# Side-chain replacements in a minibinder against bacterial glutathione reductase

The binder covers a largely acidic surface of bacterial glutathione reductase, where loops rich in aspartate lie between exposed tryptophans and a helix with a hydrophobic face. It is a 64-residue minibinder with three helices and an N-terminal loop. All structures are computed rather than measured, as is every verdict on whether a replacement strengthens, weakens or maintains binding.

Target sequence, possibly a single domain of the protein: MTDTYEQLKNLFEDEQTIDDLWDSGDIVWIDWREDDEDIISYFNDLLEERVEVQTIDNAKPYGPDIVLSKAGKQFQIPYGQEKDRDTTIKYFNDFVKEEYGVRWFVESLGDDTLGFIVLPAAEWQKLEDDFGEQTVRYYFAPIDLETKMFDLDVSEVSSLIELRAATKEVK

Starting binder sequence: PINLLALSMDEFWIWYYVNILGLTAEEIEEYRRRRSQRGRASSRERRRMKAAFLAVVAAWRASQ

The predicted pose of the binder on its target:
Amino acid sequence: MTDTYEQLKNLFEDEQTIDDLWDSGDIVWIDWREDDEDIISYFNDLLEERVEVQTIDNAKPYGPDIVLSKAGKQFQIPYGQEKDRDTTIKYFNDFVKEEYGVRWFVESLGDDTLGFIVLPAAEWQKLEDDFGEQTVRYYFAPIDLETKMFDLDVSEVSSLIELRAATKEVK
Amino acid sequence: PINLLALSMDEFWIWYYVNILGLTAEEIEEYRRRRSQRGRASSRERRRMKAAFLAVVAAWRASQ
């Protein structure tokens, strides 16, 4: 099990250790203006085998297109009319999902940077088996191709923070 | 008279940096760098921004 896994296990055993997690260096912190190549590099540094990254120059105002490659698999990230952080994160996660999961540290919701955690897929499963799916996902939301994180507006973020607070207090 | 609830989060934080913190463009870049993956912001500092967000939204709602 990774050191990151042990830190998350400590959180689920005692929620008062959450400040240790915030300070741990286990969280990948991303702001709204990070270069997409840098975001991928941050995640790549946490993998045992890196994903190969190729950039393709284009005429788009938001920067080059990005192609991910590993073990004979190749995929171009499908940026739309505008580049956004959610697209980069969602498609990187989808590309590596057989081996790893990138999850959103939901406590960072409302901050001016968002936090993400990368674990082997088996380690996410182990945490959910041991502590329960609902407990783990309350703090570390799985990411799929429909997830909105940076794309949430002020109203949506405020509502989600209120919902999380209400969910935790239901007993 | 900006409707803060209609802003994207990026627009909200730029508004906050300029109007509440009084930062220049250069200062905003430095502030964000400190708080990104490459920065060294503590958990206390990161949580302070979330608290600021909630306080600003609450104050704006109360003024409507």

Each variant is built on, and compared with, the best design up to that point, called the working design. Replaced positions always belong to the binder.

## S to K at position 36

Lysine replaces binder S36, which lies in helix 2 and only grazes target W29, D31, E34 and T113. The variant is predicted to bind better and becomes the working design. K36 forms a salt bridge with target E34, while binder Q37 loses its hydrogen bond to the target W29 backbone and its contact with target Y42. A longer, positive side chain probably suits this acidic patch.

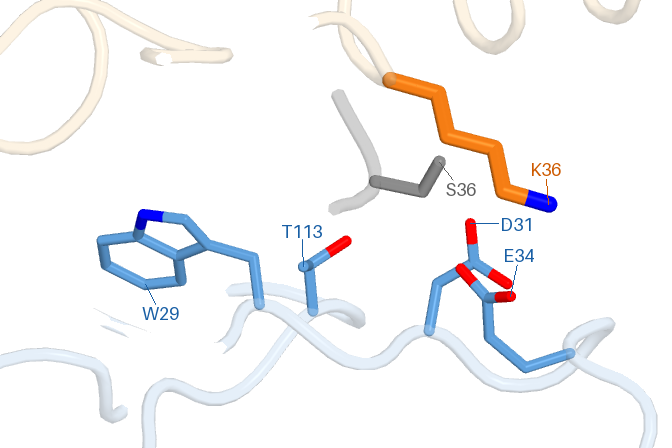
S to K at position 36, with the old side chain in gray, the new one in orange and target W29, D31, E34 and T113 in blue. In every panel, a dashed line is a polar contact in that particular model; only those that persist from model to model count as bonds in the text.

## L to Y at position 4

Tyrosine replaces binder L4, an N-terminal loop residue in faint contact with target V154. The change is predicted to be neutral and is not kept. Y4 is just as peripheral, suggesting that this side chain contributes little.

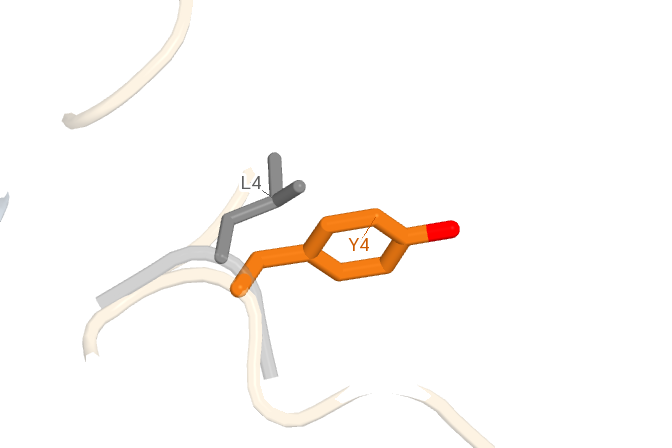
L to Y at position 4, with no target residue near enough to be drawn.

## D to N at position 10

Binder D10, early in helix 1, rests against target W32 and here becomes asparagine. Predicted binding is unchanged, and aspartate stays. N10 keeps the contact, and binder S8 also reaches that tryptophan. The negative charge appears dispensable.

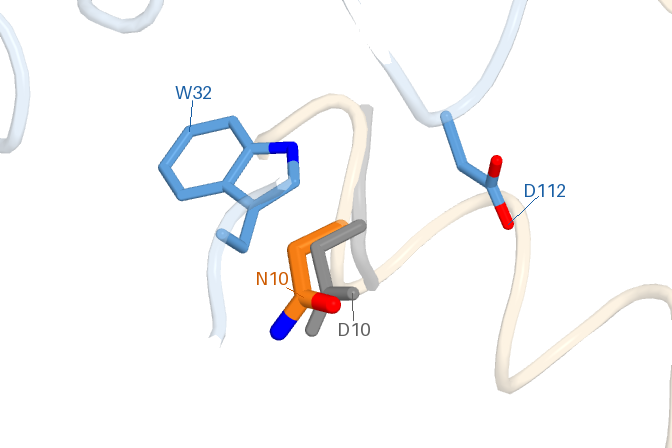
D to N at position 10, beside target W32 and D112.

## D to Y at position 10

Tyrosine now takes the place of binder D10 against target W32. Affinity is expected to remain similar, so the working design stands. Y10 touches both W32 and R33 of the target; the site seems to accommodate a ring without rewarding it.

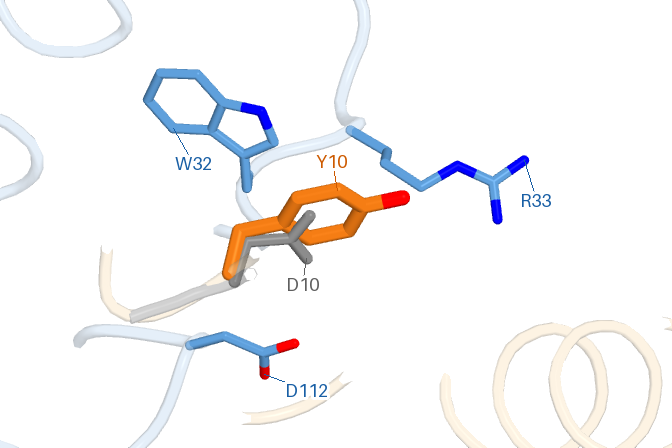
D to Y at position 10, with target W32, R33 and D112.

## W to F at position 13

Binder W13, in helix 1, hydrogen-bonds to the target G110 backbone and lies against target D111 and D112. Replacing it with phenylalanine is predicted to be neutral, and tryptophan is retained. F13 covers the same residues without the hydrogen bond, so aromatic packing may matter more than the indole donor.

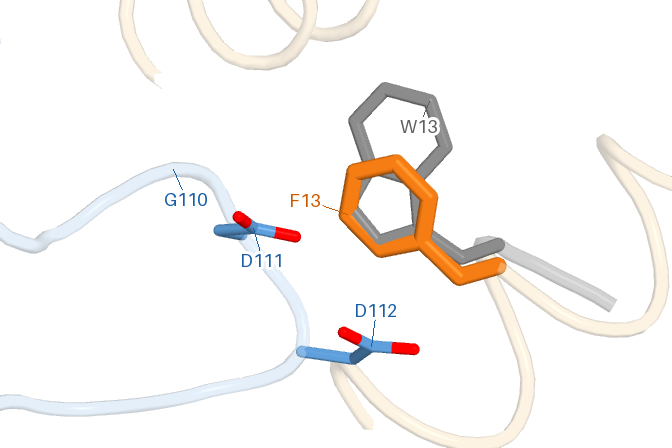
W to F at position 13, over target G110, D111 and D112.

## L to A at position 5, S to P at 8, A to E at 41 and L to F at 54

Binder L5 shares a backbone hydrogen bond with target S155. Binder loop residues S8 and A41 skim target V154 and D23, respectively, and L54 in helix 3 contacts target I161. The variant is predicted to bind much worse and is discarded.

A5 and F54 preserve those contacts, P8 brushes target L152 and D153, and E41 finds no steady partner. Binder M9 gains a backbone bond to target L152, but binder K50 loses its salt bridge with target E107. Proline may reshape the loop and glutamate may be repelled by the acidic surface, though neither effect is isolated.

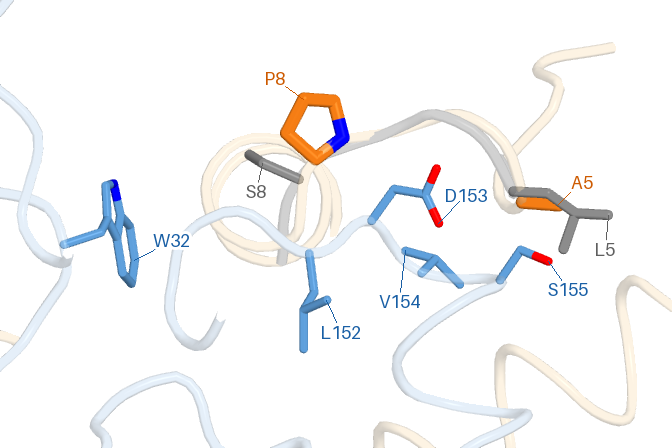
L to A at position 5 and S to P at 8, with target W32 and L152 to S155.

## V to Y at position 57

Tyrosine replaces binder V57, a helix 3 residue just within reach of target V154 and S158. This is predicted to destabilize the complex greatly and is rejected. Y57 presses against both residues, and some contacts form elsewhere, but binder L5, W13 and R35 lose their polar links to target S155, G110 and D111, respectively. The ring is probably too bulky and shifts the surrounding interface.

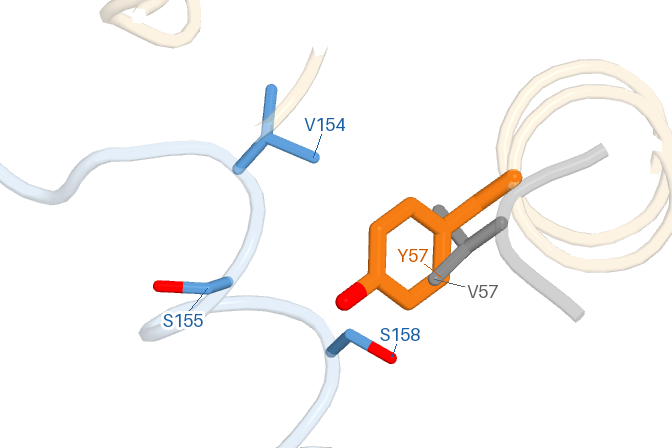
V to Y at position 57, facing target V154, S155 and S158.

## E to Y at position 29

Binder E29, in helix 2, forms a salt bridge with target R33. With tyrosine here, predicted binding is about the same, and glutamate stays. Y29 makes no persistent target contact, which suggests that the bridge adds little.

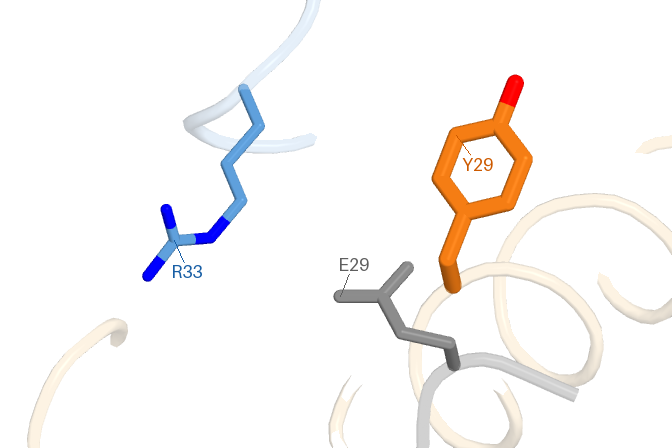
E to Y at position 29, near target R33.

## R to M at position 47

Methionine replaces binder R47, the helix 3 partner in a salt bridge with target D19. The variant is predicted to bind about equally well and is not adopted. M47 only grazes target W22, so this ion pair also appears expendable.

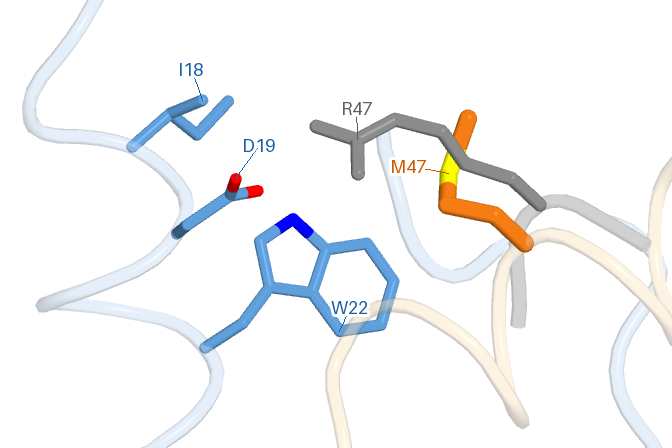
R to M at position 47, with target I18, D19 and W22.

## L to R at position 5, A to L at 6, R to A at 40 and S to K at 43

Binder L5 bonds to the target S155 backbone, and A6 lightly touches target D153. Binder R40, in a loop, lies against target W29 and hydrogen-bonds to its backbone. Binder S43, in helix 3, contacts target D19 and W22 and makes a backbone hydrogen bond with target D23. Predicted binding is far weaker, and the variant is dropped.

All these hydrogen bonds disappear, along with the bridge from binder K50 to target E107. A40 still touches target W29 and K43 target D19, but R5 makes only faint contacts and L6 no steady ones. The scattered losses may add up, though no single replacement can be blamed.

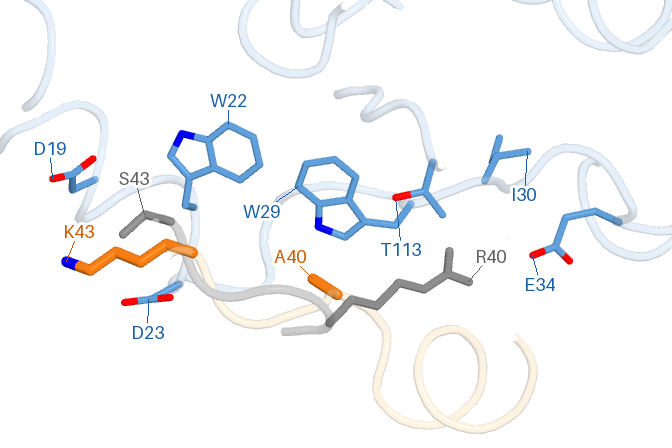
S to K at position 43 and R to A at 40, with target residues including D19, W22, D23 and W29.

## L to F at position 5, R to E at 35, A to E at 41 and R to K at 47

Binder R35, in helix 2, pairs with target D111 and D112 and hydrogen-bonds to target T113. Binder L5 holds the backbone of target S155, A41 skims target D23, and R47 pairs with target D19. The combination is predicted to be deleterious and is not kept.

K47 maintains its salt bridge, F5 touches target S155 without the backbone bond, and neither glutamate engages the target steadily. Binder R46 also loses its bridge to target D111. Charge reversal beside the aspartates is a plausible cause, but is not tested alone.

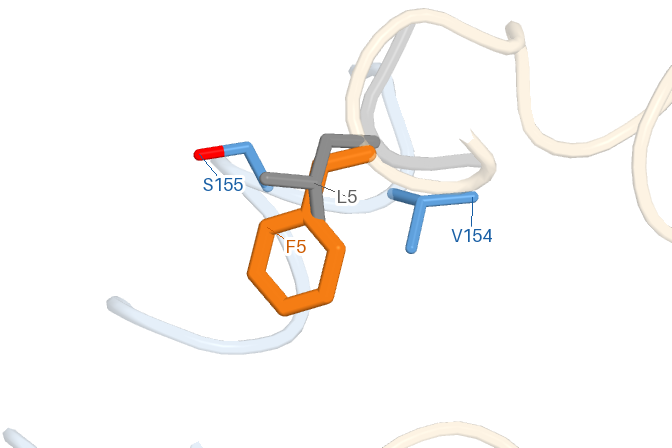
L to F at position 5, beside target V154 and S155.

## L to V at position 4, E to I at 29, A to K at 41 and R to Q at 46

Binder L4 and A41 are marginal to target V154 and D23, respectively, and binder E29 pairs with target R33. Binder R46, in helix 3, lies against target W22 and W29 and forms a salt bridge with target D111. The set is expected to reduce affinity and is discarded.

V4 remains marginal, I29 has no steady partner, and Q46 keeps its neighbors without the ion pair. K41 gains bridges to target D111 and D112 and a hydrogen bond to target T113, while binder R35 loses its bridge to D111. The lysine may compete for already occupied partners, although its effect cannot be separated from the others.

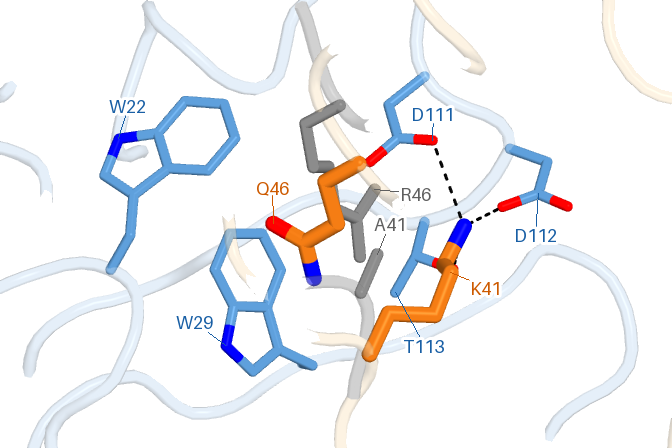
R to Q at position 46 and A to K at 41, with target W22, W29 and D111 to T113.

## D to H at position 10

Histidine replaces binder D10 beside target W32. The change is predicted to be neutral and is not carried forward. H10 maintains the contact, apparently serving as well as aspartate, asparagine or tyrosine.

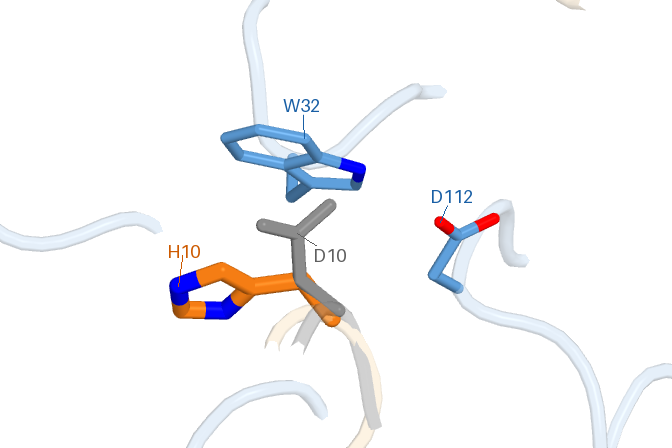
D to H at position 10, with target W32 and D112.

## L to T at position 5

Threonine replaces binder L5, whose backbone bonds to target S155. The variant is predicted to bind worse, and leucine stays. T5 keeps that bond and touches target V154, but binder M9 and W13 shift from target G110 toward D153 and D111, respectively. Branching next to the backbone may alter how the loop seats helix 1.

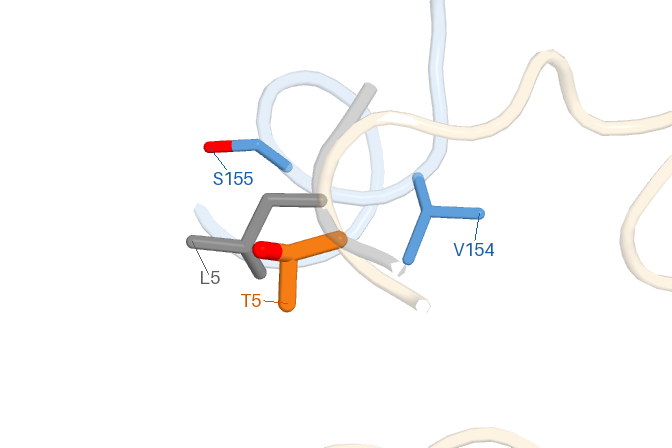
L to T at position 5, near target V154 and S155.

## L to P at position 7, R to K at 32, R to K at 35 and R to L at 61

Binder L7 shares a backbone hydrogen bond with target V154. In helix 2, binder R32 touches the like-charged target R33 and pairs with target D112, while R35 engages target D111, D112 and T113. Binder R61, in helix 3, only skims the target around S158 and E162. Together the replacements are expected to reduce affinity sharply, and none is retained.

K32 loses the salt bridge, K35 keeps its bridges but loses the hydrogen bond to target T113, and L61 has no steady contact. P7 still bonds to target V154, yet binder L5 releases target S155, and binder M9 and W13 lose links to target G110. A stiffened loop and shorter cationic side chains could both contribute.

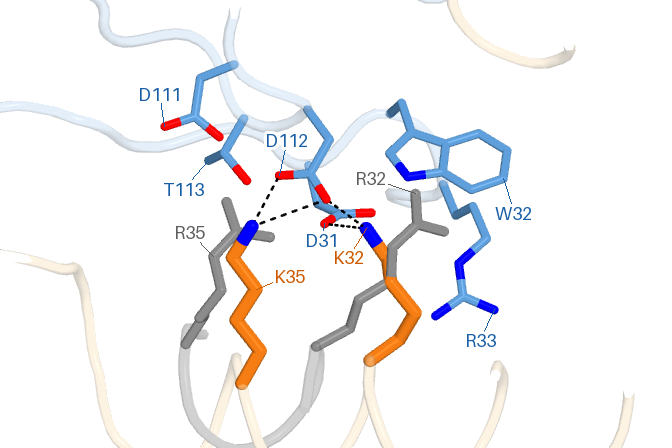
R to K at positions 35 and 32, with target D31 to R33 and D111 to T113.

## D to V at position 10

Valine replaces binder D10 at its contact with target W32. This is predicted to destabilize the complex and is rejected. V10 still touches the tryptophan and binder R32 gains a bridge to target D31, but binder K50 and S43 lose their links to target E107 and D19, respectively. Local contacts do not explain the result. Unlike the residues tolerated here, valine is β-branched and wholly nonpolar, which may suit the start of this helix poorly.

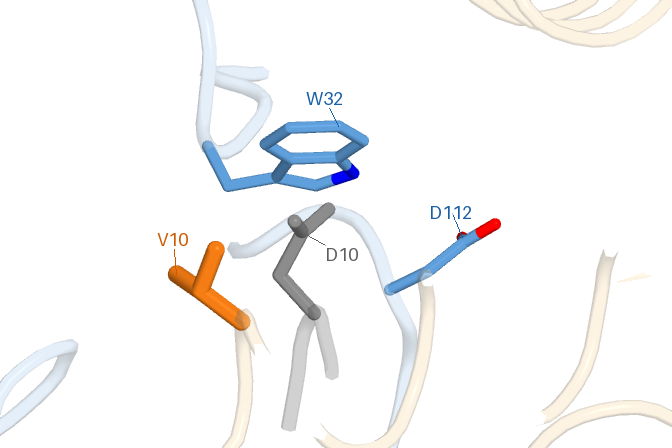
D to V at position 10, beside target W32 and D112.

## D to H at position 10, R to L at 40, R to F at 46 and L to F at 54

Binder D10 touches target W32, R40 bonds to the target W29 backbone, R46 spans target W22, W29 and D111, and L54 contacts target I161. Predicted binding is much weaker, leaving the working design unchanged.

H10 adds a hydrogen bond to target W32, and F54 stays on target I161. L40 loses its hydrogen bond, and F46 loses both the salt bridge and contact with target W29. Binder S43 and K50 also give up their links to target D23 and E107, respectively. Since H10 alone is predicted to be neutral, the hydrophobic replacements are the likelier cause.

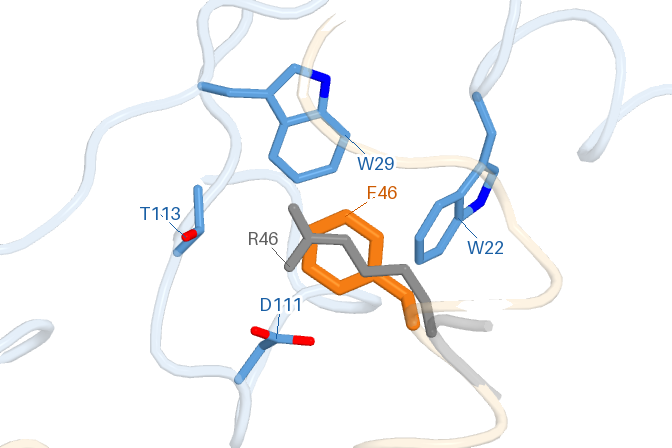
R to F at position 46, with target W22, W29, D111 and T113.

## L to E at position 5, S to N at 8, R to H at 46 and W to Y at 60

Binder L5 bonds to the target S155 backbone, S8 grazes target V154, and R46 contacts target W22, W29 and D111. Binder W60, in helix 3, has no steady target partner. The combination is predicted to be beneficial and becomes the working design.

E5 keeps the backbone bond and adds another hydrogen bond to target S155, N8 rests against target W32, and Y60 remains uninvolved. H46 gives up the salt bridge but touches target W22 and S108 and hydrogen-bonds to the target E107 backbone. The added hydrogen bonds may explain the gain, though the credit belongs to the whole set.

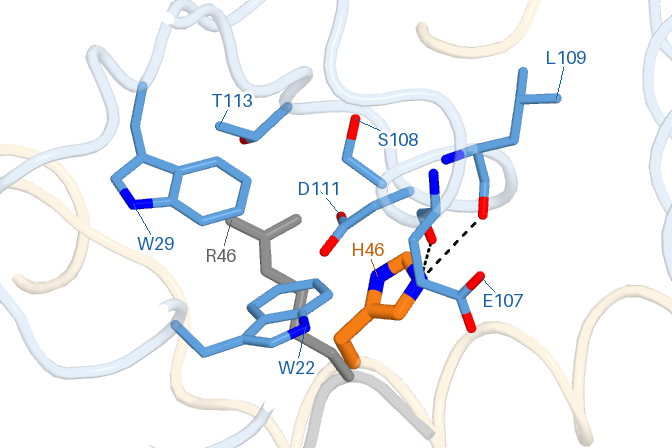
R to H at position 46, with target residues including W22, W29, E107, S108 and D111.

## The final design

The best design carries L to E at position 5, S to N at 8, S to K at 36, R to H at 46 and W to Y at 60. It is predicted to bind far better than the starting design, with a confidently modelled interface. The bridge from binder K36 to target E34 is not among its steady contacts, so the reason for that early gain remains uncertain.

Final binder sequence: PINLEALNMDEFWIWYYVNILGLTAEEIEEYRRRRKQRGRASSREHRRMKAAFLAVVAAYRASQ

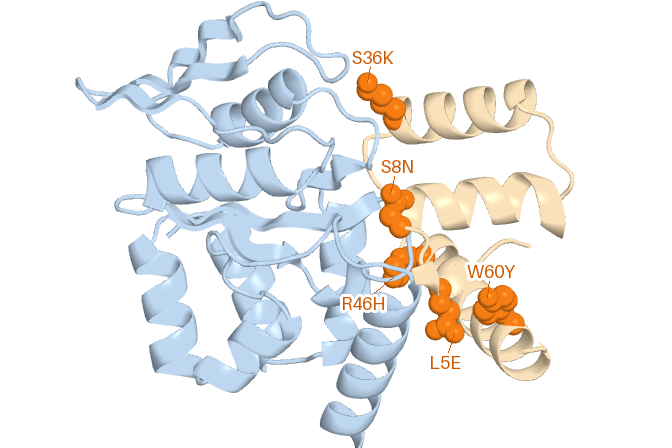
The final complex, with the target in pale blue, the binder in pale orange and side chains that differ from the start as orange spheres.

## What the target asks of a binder

The predictions favor hydrophobic side chains at binder positions 9, 12, 53 and 54, covering the patch formed by target V154, V157 and I161, and an aromatic ring at 13 over target G110 to D112. They favor an N-terminal loop whose backbone, at positions 5 and 7, bonds to target S155 and V154. Glutamate at 5, asparagine at 8 and histidine at 46 are supported as part of a set.

Near the target's acidic loops, the favored design has arginine at binder positions 32 and 35 and lysine at 36. It also keeps R40 and S43 along target D19, W22, D23 and W29, and K50 paired with target E107. Every variant that loses this last bridge is predicted to bind worse, whereas the original ion pairs at binder positions 29 and 47 can each be spared.

The predictions argue against tyrosine at binder position 57, threonine at 5 and valine at 10, although position 10 accepts several polar or aromatic residues. With less certainty, because they appear only in combinations, they disfavor proline at 7 or 8, glutamate at 35 or 41, and the removal of hydrogen-bonding side chains at 40 and 46.